The target is the recombinase from Pseudoflavonifractor sp. An176.

Target sequence: MRAFLYCRVAHDDSFALEHQRFLLQLYATQAGYTIIGAADEYGSGLTLDRPALQKVTEAVVAGKVDVVLVHNLTRIGREWGMTKSYIDLLTRHKVKLLCIRDRLLFDENGAAPILTIKNAECPL

Starting minibinder sequence: SKEELIESLFNFLIKFYNQYLEKKEKLIKLLKEIEENPDENYDYEYIEDLEIFVYGYEEAYEYFMKLQ

This is the structural model for those sequences.
């Protein structure tokens, strides 16, 4: 699968962004994904109007992405309504959203826990 | 390979150790303050960012130890 990584923290903390990026890269490598892009930013989860998230959206709309990897669902948004609308955008483009710490996968079938493989052998 | 995974985890743990100690201390103090003063306003986005870092580090450490 072709993966796009997305990282966000609310405040200017480059170590926190690097920490998220490293864990997503490690997960993608272990899962056998091809990392085709990544975007990081400082910004509030109370709006989707964020430049790095727009880069993710552009890659999704261009048909280059099979899965978007984030640490937690709240990296996308901290309000369900806006977050759900972004998940729906991904689903319309047949792109999965994988939240590695939440252990959640969103796809054309809806939300599902990642129970069988990653919990037992690789928490990340 | 398993050896490459172990080396990557080790490099991660070394790189972020001092930040982990610092952020864990901050997180513990903030969580205690909230427990004692629950009606105050707090920067919950900052608290969540601390939790993501601290707990993510601890999970990586546990996974590294399992691989030994």
């Amino acid at each position: 699968m072709r993966a796009f990584l997305y990282c966000r923290v609310a405040h200017d903390d480059s170590f926190a962004l690097e920490h998220q990026r490293f864990l997503l890269q490690l997960y993608a490598t272990q899962a056998g994904y091809t990392i085709i892009g990544a975007a990081d930013e400082y910004g509030s989860g109370l709006t989707l109007d964020r430049p790095a998230l727009q880069k993710v959206t552009e890659a999704v709309v261009a048909g280059k992405v099979d899965v978007v990897l984030v640490h937690n669902l709240t990296r996308i948004g901290r309000e369900w309504g806006m977050t759900k609308s972004y998940i729906d955008l991904l689903t319309r483009h047949k792109v999965k959203l994988l939240c590695i710490r939440d252990r959640l996968l969103f796809d054309e079938n809806g939300a599902a826990p990642i129970l069988t493989i990653k919990n037992a052998e690789c928490p990340l | 390979s398993k050896e490459e995974l172990i080396e990557s985890l080790f490099n991660f743990l070394i790189k972020f150790y001092n930040q982990y100690l610092e952020k864990k201390e901050k997180l513990i103090k903030l969580l205690k303050e909230i427990e004692e003063n629950p009606d105050e306003n707090y920067d919950y986005e900052y608290i969540e960012d601390l939790e993501i870092f601290v707990y993510g580090y601890e999970e990586a450490y546990e996974y590294f130890m399992k691989l030994q």

All structures and binding outcomes here are computed predictions, with no affinity measurements behind them.

## Mutant E45A

Glu45, in the binder's second helix, forms a salt bridge with target Arg8, hydrogen-bonds to Ser44 and the Gly45 backbone, and packs against Ala10, Ser44 and Arg78. E45A is predicted to impair binding severely relative to the starting design. The model cannot place the mutant reliably, probably because alanine lacks the charge and reach to anchor this polar network.

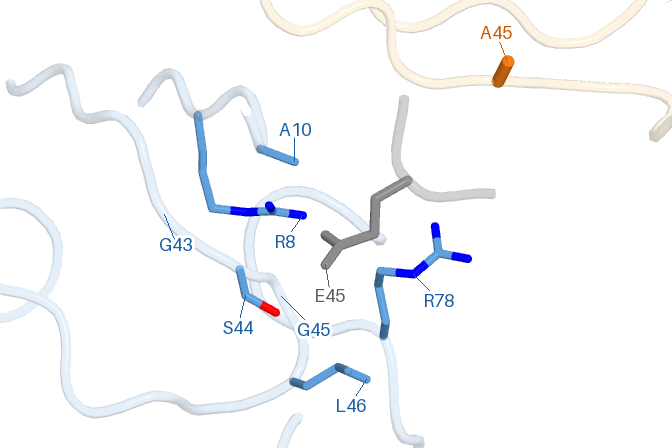
E45A overlaid on the starting pose near Arg8, Ser44 and Arg78, with the old side chain gray, the new one orange and target residues blue. Dashes in these pictures mark polar contacts in a single prediction; the description keeps to bonds found in a majority of the models.

## Mutant L5Y

L5Y replaces a first-helix leucine that rests against target Leu26 and Gln30. Predicted binding is essentially unchanged, so the starting design remains the running best. Tyrosine keeps both contacts and hydrogen-bonds to the target's Glu121 backbone, suggesting room for a larger residue but little reward.

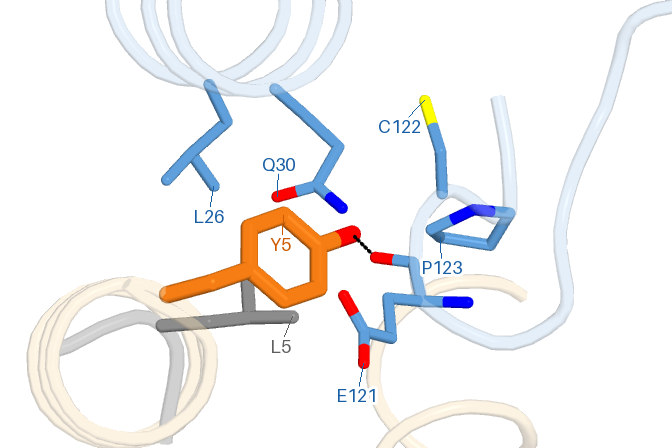
L5Y beside target Leu26, Gln30 and Glu121.

## Mutant I52Y

Binder Ile52, in the second helix, packs against target His71, Asn72 and Arg75. The I52Y mutant underperforms in silico. Tyrosine retains His71 and Asn72 but trades Arg75 for Arg101, so the long ring may fit less snugly than compact, branched isoleucine.

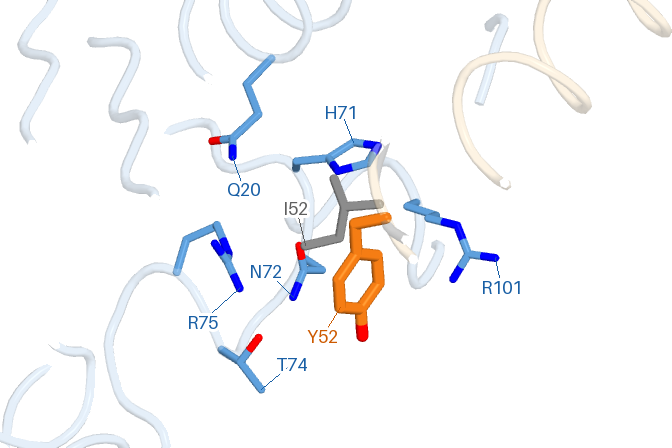
I52Y among target His71, Asn72, Arg75 and Arg101.

## Mutant Q19P

Q19P alters a first-helix glutamine that lies against target Phe15. It comes out behind in the prediction. Proline still touches Phe15, while binder Ile52 loses target Asn72. Lacking a backbone amide hydrogen, proline probably strains the helix.

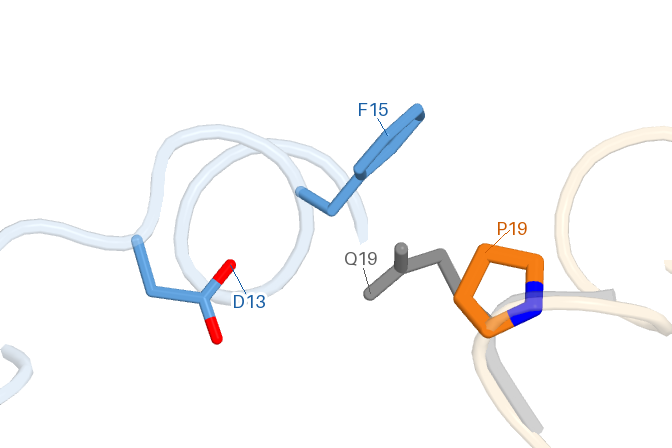
Q19P near target Asp13 and Phe15.

## Mutant Y63M

Tyr63, late in the binder's second helix, packs against target Glu121, Cys122 and Pro123 and hydrogen-bonds to the Glu121 backbone. Y63M performs on a par with the running best in silico and is not kept. Methionine retains only Pro123, while binder Phe16 gains target Phe22. The tyrosine's hydrogen bond appears dispensable.

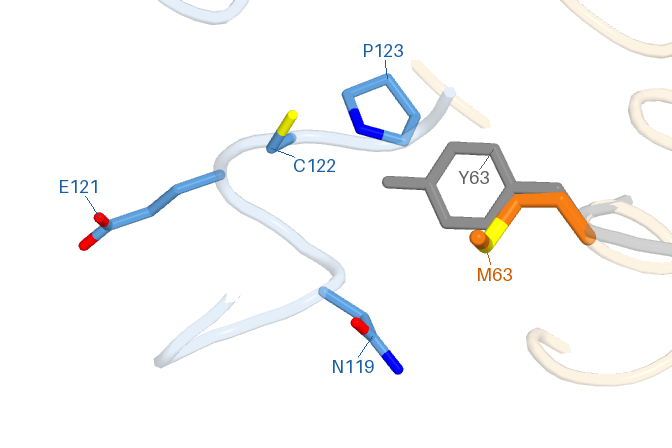
Y63M beside target Glu121, Cys122 and Pro123.

## Mutant L9H

In the binder's first helix, Leu9 contacts target Leu26. By the model, L9H is far less likely to bind. Histidine still reaches Leu26, but binder Leu5 loses that residue and Ile52 loses target Asn72. A polar ring may be a poor substitute in this leucine-to-leucine packing.

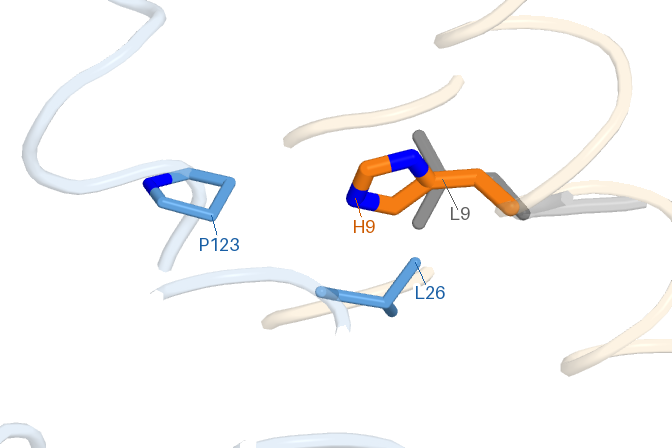
L9H near target Leu26 and Pro123.

## Mutant F53Q

Phe53, in the binder's second helix, packs against target Ala16 and His19, and its backbone hydrogen-bonds to His19. F53Q is predicted to diminish binding sharply. Glutamine preserves these contacts, although binder Glu45 loses its hydrogen bond to target Ser44. A flexible amide probably cannot replace the ring's flat, nonpolar surface.

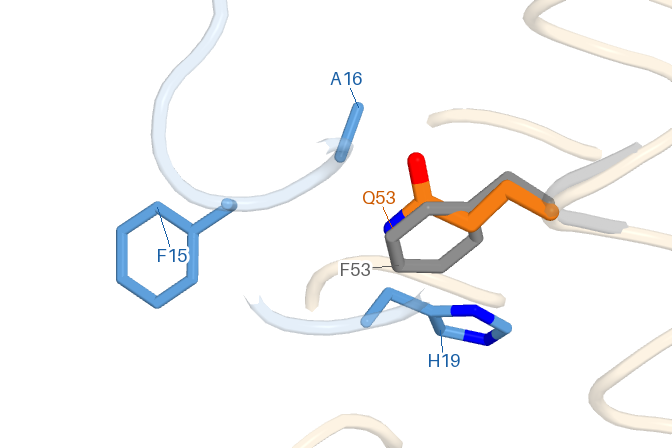
F53Q beside target Phe15, Ala16 and His19.

## Mutant F53M

F53M puts methionine in place of the same ring against target Ala16 and His19. This mutant comes out behind in the prediction, though by less than F53Q. Methionine keeps the contacts and adds target Phe15, while binder Ile52 loses target Asn72. Its pliable, nonpolar chain may partly mimic phenylalanine.

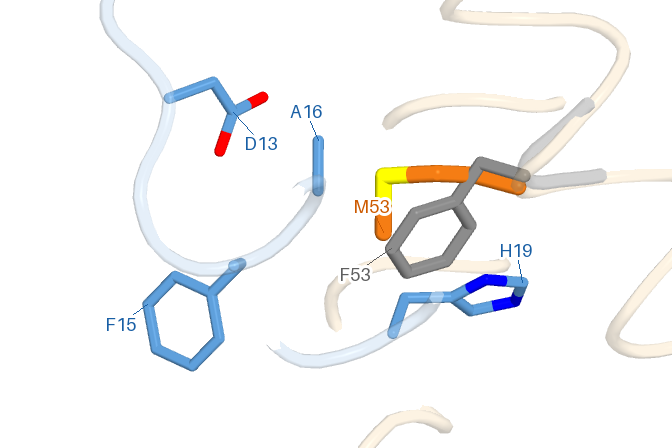
F53M beside target Phe15, Ala16 and His19.

## Mutant F53L

With F53L, leucine replaces the phenylalanine facing target Ala16 and His19. The mutant underperforms by a wide margin in silico. The local contacts persist, and binder Glu45 and Asp49 even gain polar contacts with target Arg78 and His11, respectively, although Ile52 loses target Asn72. Hydrophobicity alone seems insufficient, which points to side-chain shape.

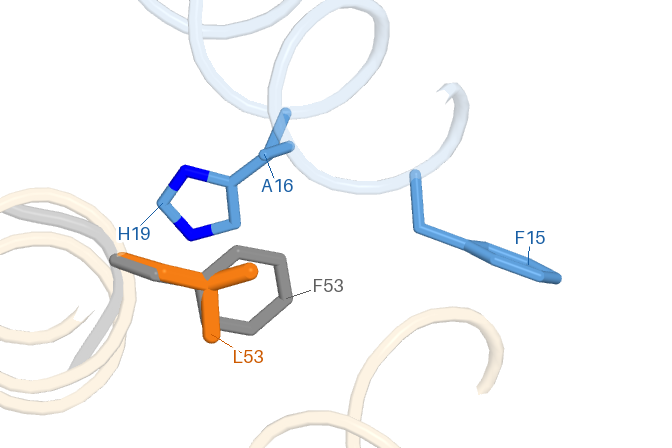
F53L beside target Phe15, Ala16 and His19.

## Mutant K66R

Lys66, near the binder's C-terminus, has no lasting contact with the target. K66R is predicted to improve binding and becomes the running best. Arginine hydrogen-bonds to the target's Pro123 backbone, plausibly helped by its longer reach and multiple donors. Binder Tyr63 exchanges target Cys122 for Leu26 and Gln30, Glu45 gains a salt bridge to target Arg78, and Leu5 loses target Leu26, so the benefit may be spread across the interface.

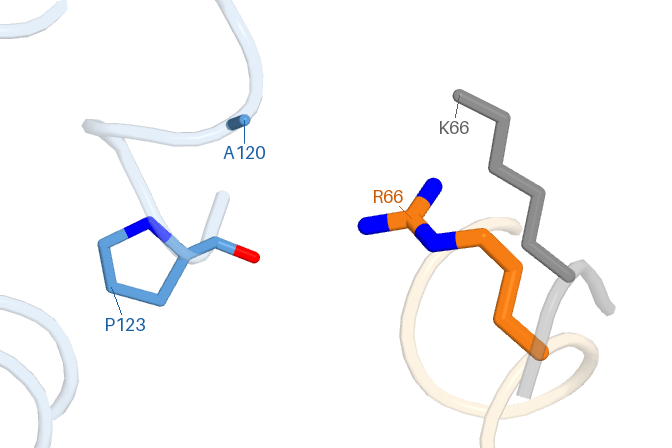
K66R near target Ala120 and Pro123.

## Mutant F53W

On the K66R background, F53W enlarges the ring that sits against target Ala16 and His19. It comes out far behind the running best in the prediction. Tryptophan touches both residues, but the salt bridge from binder Glu45 to target Arg78 disappears. Taken with the other substitutions, this suggests a site matched to phenylalanine's size and shape, where aromaticity alone is not enough.

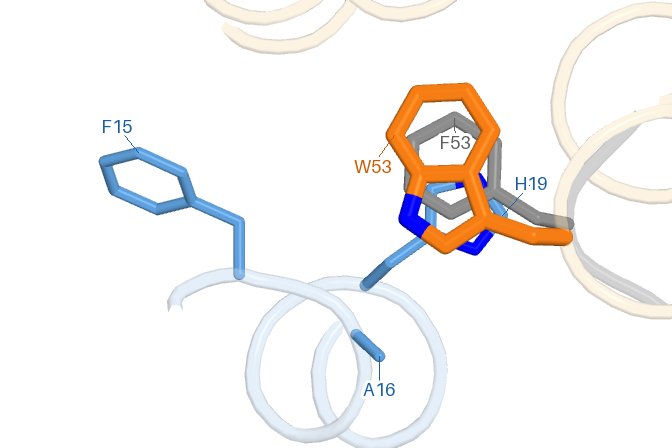
F53W beside target Phe15, Ala16 and His19.

## Mutant D49W

Asp49, in the binder's second helix, forms a salt bridge with target Arg75, hydrogen-bonds to the Ala10 backbone and packs against Val9. The model rates D49W much less likely to bind. No dependable bound arrangement emerges. Tryptophan removes the charge and probably crowds a site suited to a short acid, though the two effects cannot be separated.

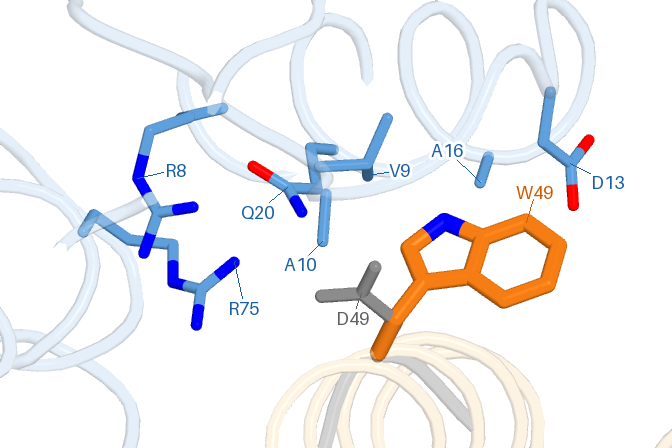
D49W overlaid on the running best's pose, near target Val9, Ala10 and Arg75.

## Mutant I52M

In the running best, binder Ile52 contacts target Gln20, His71, Asn72 and Arg75. I52M is predicted to impair binding. Like tyrosine, methionine gives up Arg75 and reaches Arg101, and it also loses Gln20. Elsewhere, binder Glu45 and Tyr63 lose the contacts they gained with K66R. Both substitutions suggest that a longer side chain fills this site less well.

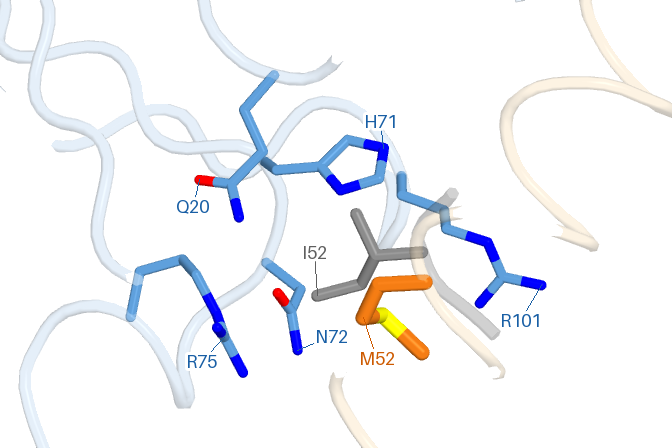
I52M among target Gln20, His71, Asn72, Arg75 and Arg101.

## Mutant Y55E

Y55E changes a second-helix tyrosine that packs against target Arg101. The mutant underperforms the running best in silico. Glutamate makes a salt bridge with Arg101, but binder Glu45 loses its bridge to target Arg78, and Tyr63 its hydrogen bond to target Gln30. The new ion pair may not repay the loss of aromatic packing.

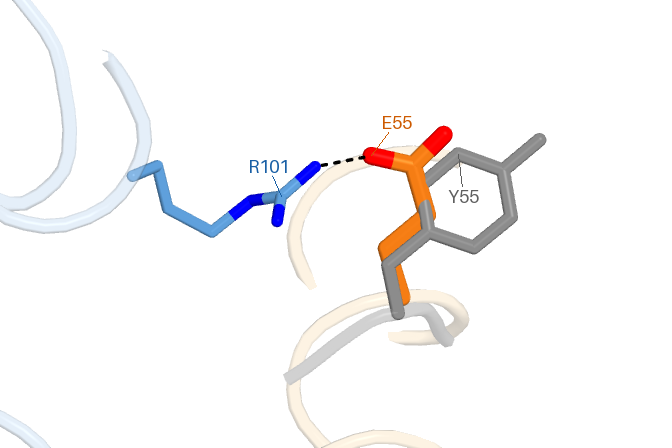
Y55E beside target Arg101.

## Mutant Y57H

Tyr57, in the binder's second helix, only grazes target His19. Y57H is predicted to boost binding and joins K66R in the running best. Histidine forms a hydrogen bond with His19, with no other contact changes. The smaller ring probably positions a nitrogen where it can turn a marginal contact into a specific one.

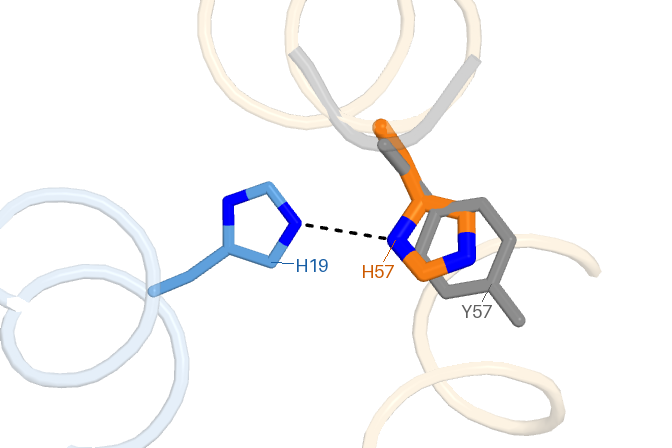
Y57H beside target His19.

## Mutant E59R

E59R reverses the charge of a second-helix glutamate that forms a salt bridge with target Arg101. The prediction shows no appreciable change, and the mutation is not kept. Arginine merely brushes target Pro123 and Leu124, while binder Glu51 takes over the bridge to Arg101. That replacement may offset the loss, amid smaller shifts in packing.

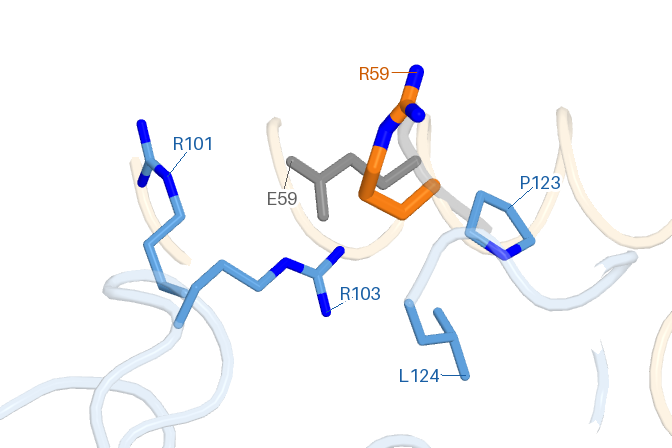
E59R near target Arg101, Pro123 and Leu124.

## Final design and target preferences

The best design overall is Y57H/K66R, which far outperforms the starting design in silico and has a confidently modelled interface.

Final sequence: SKEELIESLFNFLIKFYNQYLEKKEKLIKLLKEIEENPDENYDYEYIEDLEIFVYGHEEAYEYFMRLQ

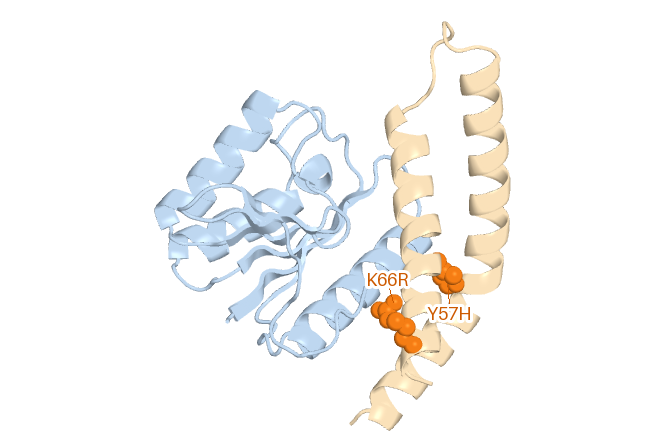
The final complex, with the target pale blue, the binder pale orange and the Y57H/K66R side chains as orange spheres.

The predictions favor acidic anchors at binder positions 45 and 49, with glutamate facing target Arg8 and aspartate facing Arg75. They also favor closely fitted nonpolar residues: Phe53 against target Ala16 and His19, Ile52 against His71, Asn72 and Arg75, and leucine at position 9. Binder Phe12 and Phe16 pack around target His19 and Glu48 pairs with target Arg75 and Arg78, but these positions are untested.

Histidine is preferred at binder position 57, where it hydrogen-bonds to target His19, and tyrosine over glutamate at 55. Arginine is preferred at 66, although its hydrogen bond to target Pro123 is not a steady feature of the final model. Binder positions 5, 59 and 63 each tolerate the substitution tried.

The predictions argue against removing either acidic anchor, replacing Phe53, lengthening Ile52, or placing histidine at binder position 9 or proline at 19. An added hydrogen bond or salt bridge does not by itself ensure better predicted binding, especially when it costs existing packing.